Our target is a DUF222 domain-containing protein from Solirubrobacterales, possibly just one domain of it: MDGLQMTTPGPQHLRALERANRVRLARAELKRRIADGEVSAAEVLLSSPWEASSMAIGDVLMSQRRWGSTRCRKFLAMFRLAETKSVGSLTERQRHALAAQLDAHASIERGACRIDVAPELVSA
Our binder is a nanobody of 119 residues, and it starts out as: EVQLVESGGGVVQPGGSLRLSCAASGSISIILSSAWYRQAPGKQRELVALILKDGSTFSADSVKGRFTISRVNAKDTVYLQMNSLRPEDTALYYCYMLTLRRGSGSSYWGQGTLVTVSS

Co-folded model of the target and the binder:
């Protein structure tokens, strides 16, 4: 089989199978990177990487540590979005709004002793 | 380094109006989103309104119809027009910008401007 590449099923079928496997592996890696903090969910929505297009927005959000389905649904309710909506079906407006709120939320939590008595200390 | 400076806060009676301004200074990348957040005493900071690069806007339900976010791109200035103000709008109002730099997002916050709505 390996030596007779001209007798294999057409190159389109082989490329389709290889692409599907690459998508699956790329999604698993993206979820890991989000969980480990190597990339933020906000950054994923902003860059819109190809492997994220068919992921449900809920799967992206719940890849973050401490994000369960309840927190995910509460967050998405603000934008009237279902957690099953795919990232690729979001409008650019929705992706940017979600990214801004995710980044803002994360920024607040990084500074969130909530005992901030000096507003100038929170300027970037 | 980008710095955001808010202004326009103050004391106003219920039903009154204020206009907040936020000016960005420094080396500005592409601004993807600008927003106003607010924090009342004892509450979490919450989104008030945002405006995207394409000019589209989103406002929280609690301020919809009363507050309008806008911007002047030539000055990198974002405004929040607040009309029909209520005592529950009393809060420290923060400017926020999300920018894109070398394919990576960076965000900035101002120090806040206080709005007090009281008789």
């Amino acid at each position: 089989m390996d030596g007779l590449q001209m007798t294999t099923p057409g190159p389109q079928h082989l490329r389709a199978l290889e692409r599907a496997n690459r998508v699956r592996l790329a999604r698993a890696e993206l979820k890991r990177r989000i969980a480990d903090g190597e990339v933020s969910a906000a950054e994923v929505l902003l860059s819109s990487p190809w492997e994220a297009s068919s992921m449900a927005i809920g799967d992206v959000l719940m890849s973050q540590r401490r994000w369960g389905s309840t927190r995910c649904r509460k967050f998405l309710a603000m934008f009237r979005l279902a957690e099953t909506k795919s990232v690729g079906s979001l409008t650019e407006r929705q992706r940017h709004a979600l990214a801004a709120q995710l980044d803002a939320h994360a920024s607040i939590e990084r500074g969130a002793c909530r005992i901030d008595v000096a507003p100038e200390l929170v300027s970037a | 380094e980008v710095q955001l400076v808010e202004s326009g806060g103050g004391v106003v009676q219920p039903g009154g109006s204020l206009r907040l301004s936020c000016a960005a200074s420094g080396s500005i990348s592409i601004i993807l989103s600008s927003a106003w957040y607010r924090q009342a005493p004892g509450k979490q900071r919450e989104l008030v309104a945002l405006i995207l690069k394409d000019g589209s806007t989103f406002s929280a339900d609690s301020v919809k119809g009363r507050f309008t976010i806008s911007r002047v791109n030539a000055k990198d200035t974002v405004y929040l027009q607040m009309n029909s103000l209520r005592p529950e709008d009393t809060a420290l109002y923060y400017c926020y910008m999300l920018t894109l730099r070398r394919g990576s997002g960076s965000s900035y916050w101002g120090q806040g401007t206080l709005v007090t709505v009281s008789s």

Both chains are numbered straight along the sequences shown, so don't expect a standard antibody scheme. And please keep this in mind throughout: the structures are predicted, the verdicts on binding come from scoring their interfaces, and nothing here has been measured.

So, where does the binder sit? On a helical surface of the target. One end offers greasy L46, charged R93 and H96. Then comes a run of small residues, A100 and A104, flanked by polar Q101, D103 and S107, with I108 at the far end.

In the starting model, binder Y96, in CDR3, lies against A100 and A104 and hydrogen-bonds to D103 and to the backbone of A100. Binder L98 reaches L46 and A100. From CDR2, L52 touches R93 and H96, and S56 touches R93. The framework helps too: Y37 hydrogen-bonds to Q101, R45 covers I108, and W109 covers A104, S107 and I108. S107 of the binder hydrogen-bonds to D103 of the target.

We change this binder step by step. Whatever is currently best, I'll call the working design.

## L32Y, in CDR1

Honestly, the L32Y mutant looks like a step backward in predicted binding. L32 sits in CDR1, where the leucine only grazes target L46. Tyrosine is larger, aromatic and carries a hydroxyl, but the model can't settle on a reliable placement for this variant. That leaves us no new contacts to interpret, and no reason I'd want to offer. The working design keeps L32.

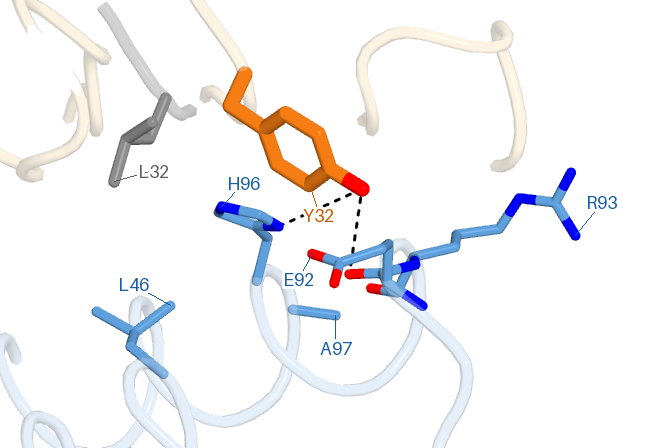
L32Y, with the old side chain in gray, the new one in orange, and target residues L46, E92, R93, H96 and A97 in blue. Dashes in these pictures mark polar contacts in a single prediction; the description keeps to bonds found in a majority of the models.

## L98F, in CDR3

L98F may render the binder more potent than the working design, by prediction. In CDR3, leucine touches L46 and A100. Phenylalanine keeps both and adds A99 and D103. A plausible reason is size: a flat aromatic ring covers more of this small-residue surface than leucine can. It isn't free, since the binder shifts a little and L52 loses its contact with H96. F98 joins the working design.

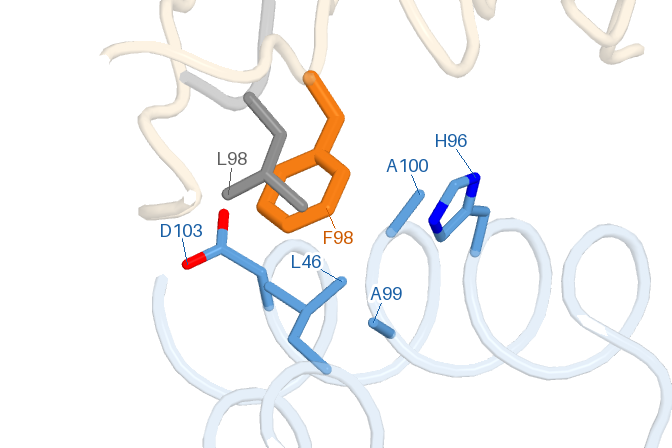
L98F beside target residues L46, H96, A99, A100 and D103.

## L32Y, on the new background

The next entry is L32Y once more, now alongside F98; relative to the working design, predicted binding persists essentially unchanged. This time the placement is readable. Leucine rests against H96, and so does tyrosine. The binder shifts slightly, bringing its L47 onto Q101 and L100 onto L46, yet those extra contacts don't lift the prediction. Perhaps either side chain is simply greasy enough for H96. L32 stays.

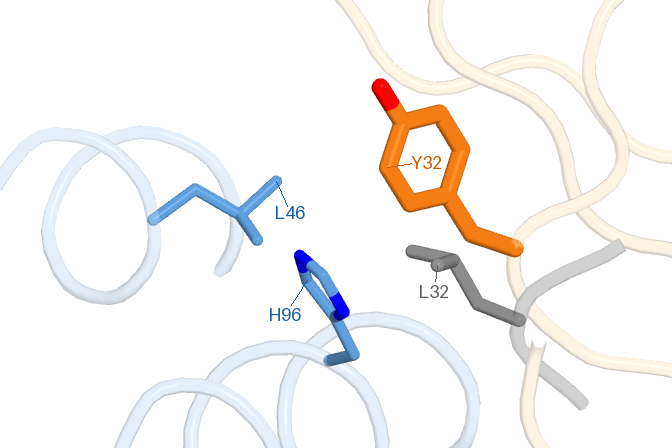
L32Y beside target residues L46 and H96.

## S56Y, in CDR2

Predicted binding of the target after S56Y improves, and by a large margin. Serine at 56, in CDR2, is small and hardly reaches R93 of the target. Tyrosine lies firmly against it, with a slight shift of the whole binder. The likely reason is that an aromatic ring can stack on the flat, charged end of an arginine, where serine has almost nothing to offer. Y56 goes into the working design.

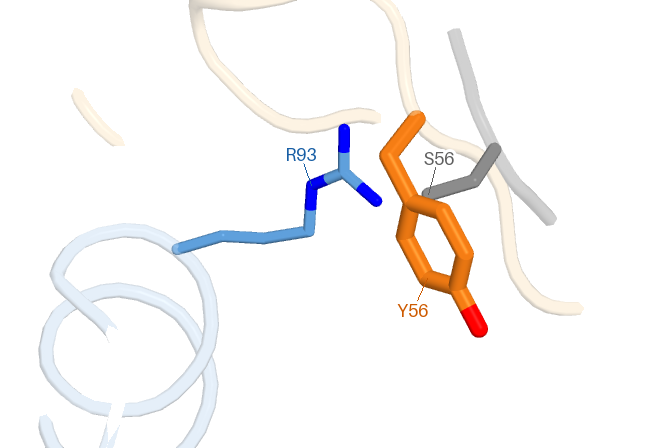
S56Y beside target residue R93.

## L52W, in CDR2

What L52W does to predicted binding is weaken it. L52 is a close neighbor of Y56, and in the working design it touches both R93 and A97. Tryptophan keeps A97 but gives up R93, and the binder shifts. My inference is that the bulky double ring doesn't fit easily into a spot that leucine already fills. L52 remains.

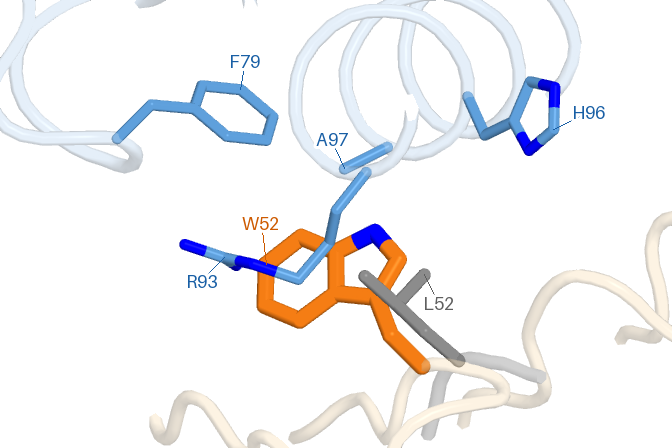
L52W beside target residues F79, R93, H96 and A97.

## D54E, in CDR2

Here's what D54E does to this binder: it lowers predicted affinity, and sharply. D54 forms a salt bridge with R93 of the target. Glutamate has the same negative charge, on a side chain one carbon longer, yet in the model the salt bridge is gone and only a marginal touch survives. So charge alone doesn't seem to be enough; the length probably matters as well. D54 stays.

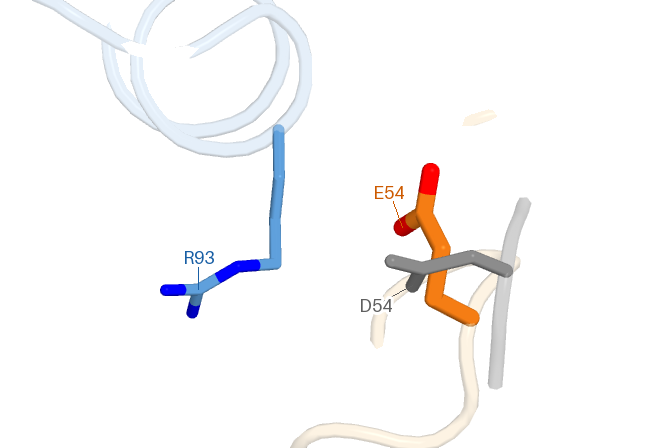
D54E beside target residue R93.

## Y56F, in CDR2

Honestly, the Y56F mutant looks like a wash in the predictions. This variant takes the hydroxyl off tyrosine and leaves the ring. Before and after, the side chain lies against R93 of the target. That suggests the ring does most of the work here, with the hydroxyl contributing little. With nothing gained, Y56 is kept.

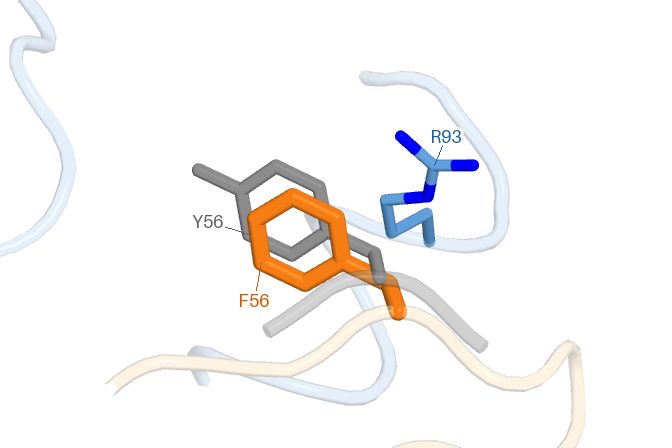
Y56F beside target residue R93.

## S34M with Y56F

S34M and Y56F together may render the binder equally potent, as far as the model can tell. F56 again covers R93, just as tyrosine does. S34, in CDR1, has no lasting contact with the target, and neither does the longer, greasier methionine. A residue that doesn't meet the target has little direct say in binding, so a flat result is unsurprising. Neither mutation is carried forward.

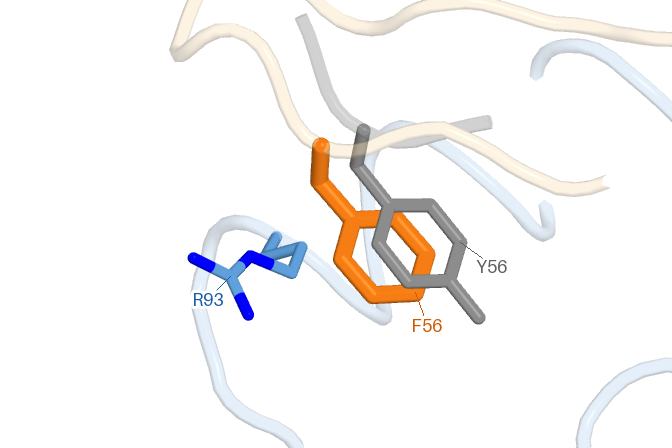
The Y56F half of the S34M, Y56F pair, beside target residue R93.

## F98L, in CDR3

The entry for F98L: relative to the working design, predicted binding deteriorates. This one puts the original leucine back, now with Y56 in place. Phenylalanine touches L46, A99, A100 and D103 of the target; leucine holds only A99 and A100. L52 does pick up H96, but that doesn't make up for it. The smaller side chain probably just covers less, which agrees with what L98F shows in the other direction. F98 stays.

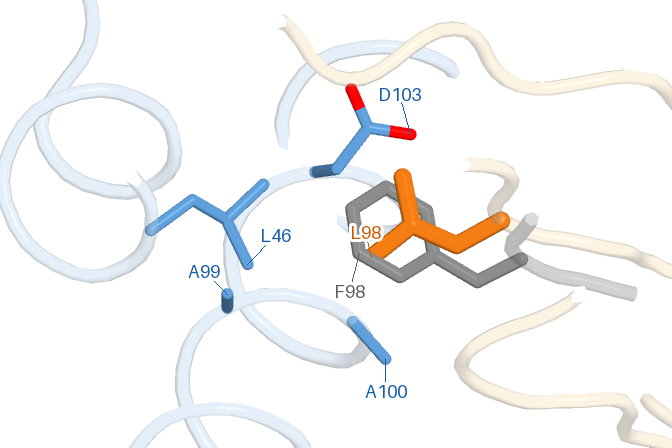
F98L beside target residues L46, A99, A100 and D103.

## L52Y with F98Y

Predicted binding after L52Y and F98Y, made together, deteriorates. Now, the contacts don't tell us why. Y52 still touches R93 and A97, as leucine does, and Y98 still touches L46, A99, A100 and D103, as phenylalanine does. With two mutations at once, we can't say which one costs us, or whether it's the combination. Both are dropped, so L52 and F98 stay.

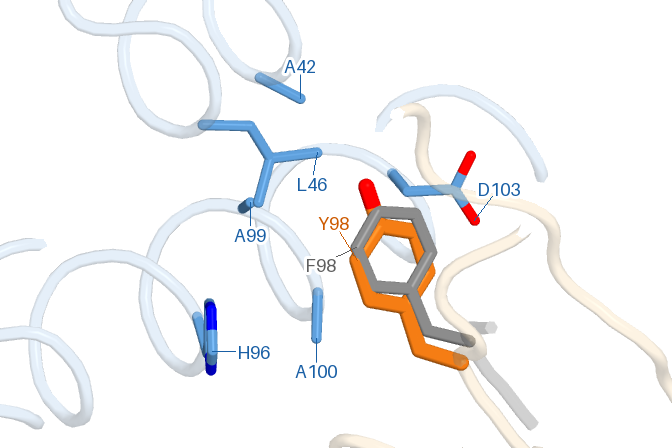
The F98Y half of the L52Y, F98Y pair, beside target residues A42, L46, H96, A99, A100 and D103.

## F98W, in CDR3

What F98W does to predicted binding is weaken it. Tryptophan, the largest aromatic, touches the same four target residues as phenylalanine: L46, A99, A100 and D103. So the list of contacts hides the problem. The binder does shift, and a fair guess is that the extra bulk forces it to. Bigger isn't automatically better, even on a surface rich in alanine. F98 holds its place.

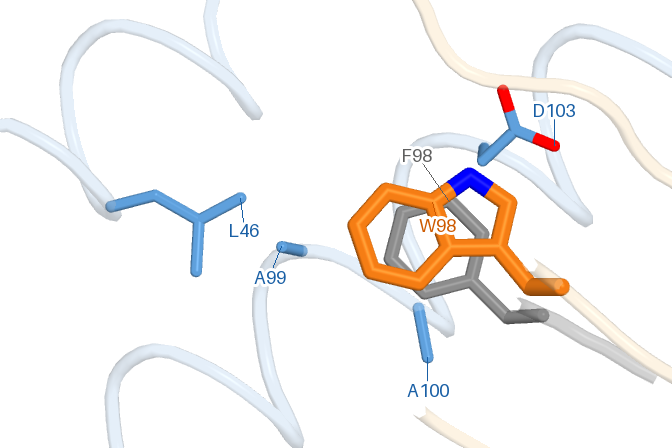
F98W beside target residues L46, A99, A100 and D103.

## L32Q with Y96K

Here's what L32Q and Y96K together do to this binder: they lower predicted affinity by a wide margin. Y96 is the CDR3 tyrosine that lies on A100 and A104 and hydrogen-bonds to D103 and the A100 backbone. Lysine swaps all that for a salt bridge with D103. Meanwhile Q32 nearly loses H96, and the binder ends up in a different pose. One new charge pair probably can't replace a ring plus two hydrogen bonds, though we can't divide the blame between the mutations. Neither is kept.

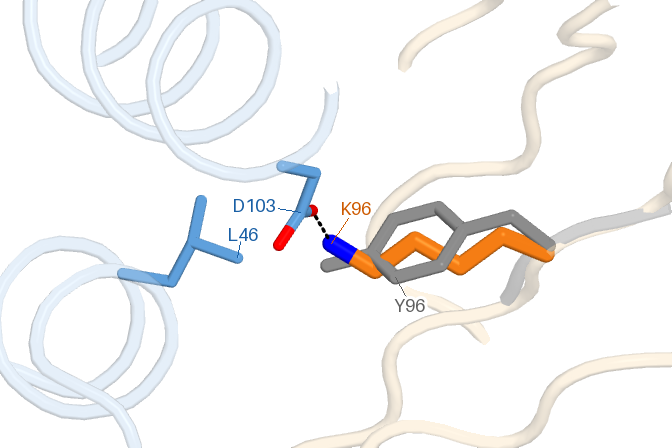
The Y96K half of the L32Q, Y96K pair, with the old binder laid onto the new pose, beside target residues L46 and D103.

## Y56E, in CDR2

Honestly, the Y56E mutant looks like a big step backward in predicted binding. On paper it's tempting: glutamate is negative, R93 is positive, and the model does show a salt bridge between them. F58 of the binder even gains a contact with F79. But the aromatic ring is lost, and D54 already supplies a negative charge for that same arginine. A second acid is probably a poor trade for the ring. Y56 stays.

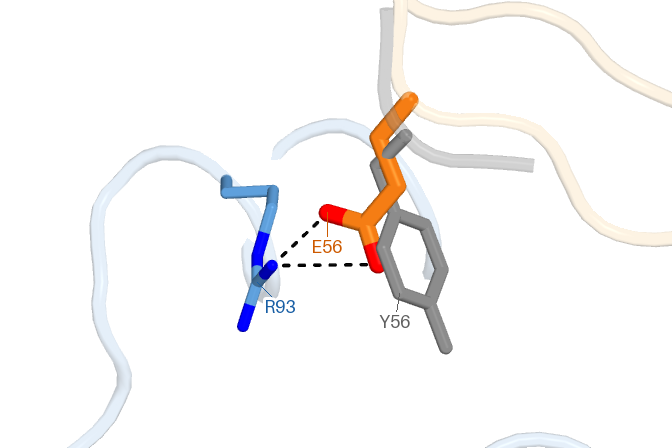
Y56E beside target residue R93.

## Y56R, in CDR2

Y56R may render the binder far less potent than the working design, by prediction. Now we're putting a positive side chain where tyrosine meets the positive R93. In the model R56 leaves R93 altogether, just brushes Q101, and the binder takes up a different pose. Repulsion between like charges is the likely reason. Y56 stays.

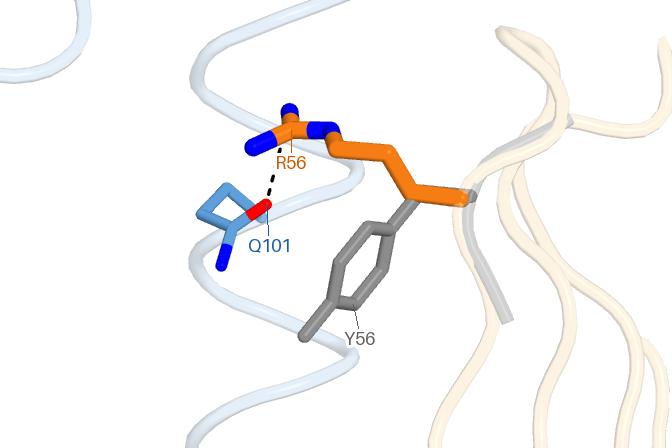
Y56R, with the old binder laid onto the new pose, beside target residue Q101.

## F98Y with G105T

The entry for F98Y plus G105T: relative to the working design, predicted binding improves. Both sit in CDR3. Y98 keeps A99, A100 and D103 but lets go of L46. At 105, glycine and threonine alike only skim L46. So the contacts don't explain the gain, and we can't assign it to either mutation. Remember that F98Y also appears beside L52Y, in a variant predicted to be weaker, so its company matters. Y98 and T105 both enter the working design.

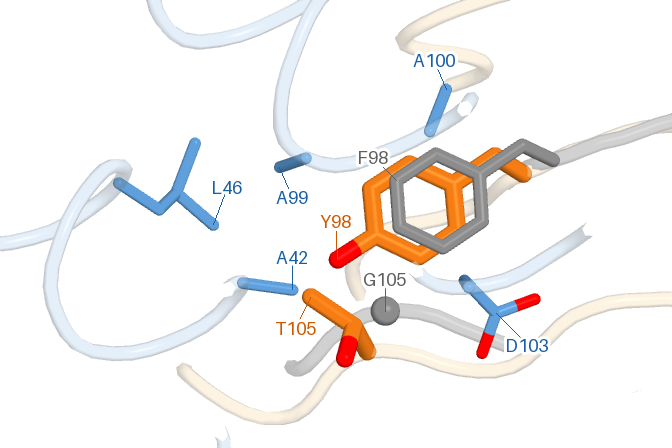
F98Y and G105T beside target residues A42, L46, A99, A100 and D103.

## S104G, in CDR3

Predicted binding of the target after S104G remains comparable. S104 makes no lasting contact with the target, and glycine, which has no side chain beyond a hydrogen, only skims E43. There's little here to lose or gain, which probably accounts for the flat result. S104 stays.

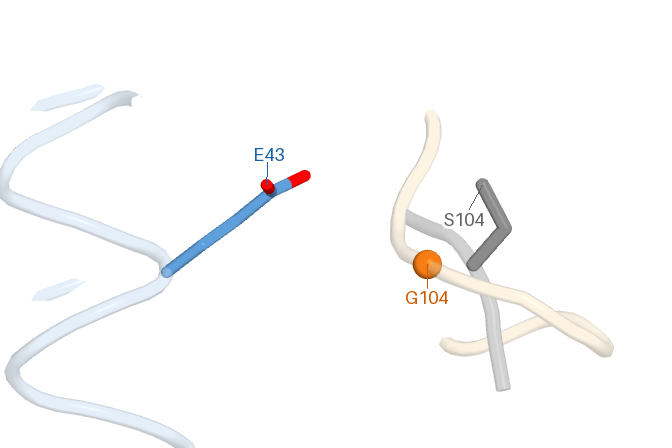
S104G beside target residue E43.

## D54N, in CDR2

What D54N does to predicted binding is weaken it, severely. Asparagine is nearly the same size as aspartate but has no charge. The salt bridge with R93 disappears, leaving a faint touch, and a new contact between L50 of the binder and F79 doesn't rescue things. The missing negative charge is the likely reason. D54 stays.

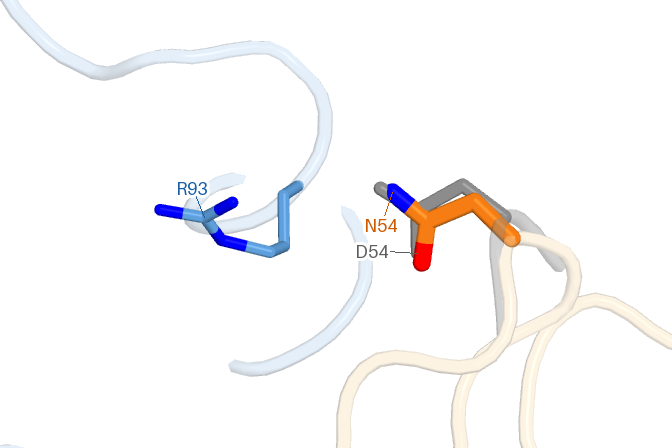
D54N beside target residue R93.

## The best design overall

The overall best is the working design as it now stands, the starting nanobody with S56Y, L98Y and G105T: EVQLVESGGGVVQPGGSLRLSCAASGSISIILSSAWYRQAPGKQRELVALILKDGYTFSADSVKGRFTISRVNAKDTVYLQMNSLRPEDTALYYCYMYTLRRGSTSSYWGQGTLVTVSS

It is predicted to bind far better than the start, and its interface is modelled with confidence. Whether it binds in reality is unknown.

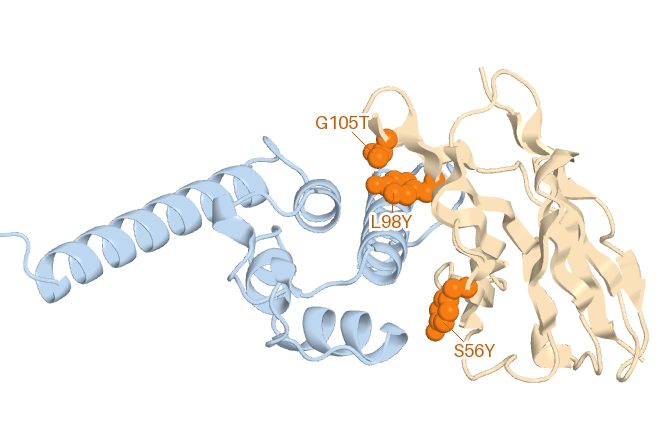
The whole final complex, with the target in pale blue, the binder in pale orange, and the side chains that differ from the start as orange spheres.

## What this target wants from a binder

Start with R93, since the largest predicted effects of single mutations involve it. The predictions favor an aromatic side chain at 56: tyrosine and phenylalanine do equally well, while serine, glutamate and arginine all fall far behind. At 54 they favor aspartate specifically. Glutamate keeps the charge and asparagine roughly keeps the size, and both lose the salt bridge and a lot of predicted binding.

Next, the small-residue patch around A99 and A100, beside D103. Position 98 wants a mid-sized aromatic. Phenylalanine beats leucine, and tryptophan looks too big. Tyrosine is in the best design, but it arrived with G105T, so its own share stays open. Y96 looks worth protecting for its contacts with A100, A104 and D103, though its only test came paired with L32Q.

At 52, leucine is the safe choice: tryptophan is predicted to be worse, and tyrosine was tried only in a losing pair. At 32, leucine is comfortable against H96, and tyrosine gains nothing. Y37, R45, S107 and W109 carry the rest of the interface, toward Q101, D103 and I108; they were never varied, so their value is inferred from contacts alone.

What should you avoid? Positive charge facing R93, oversized rings at 52 and 98, and the assumption that any new salt bridge pays for a lost aromatic. Also keep an eye on K64 of the binder, which sits near R80 of the target with the same charge. Nobody has tested a change there, but it's a sensible place to look.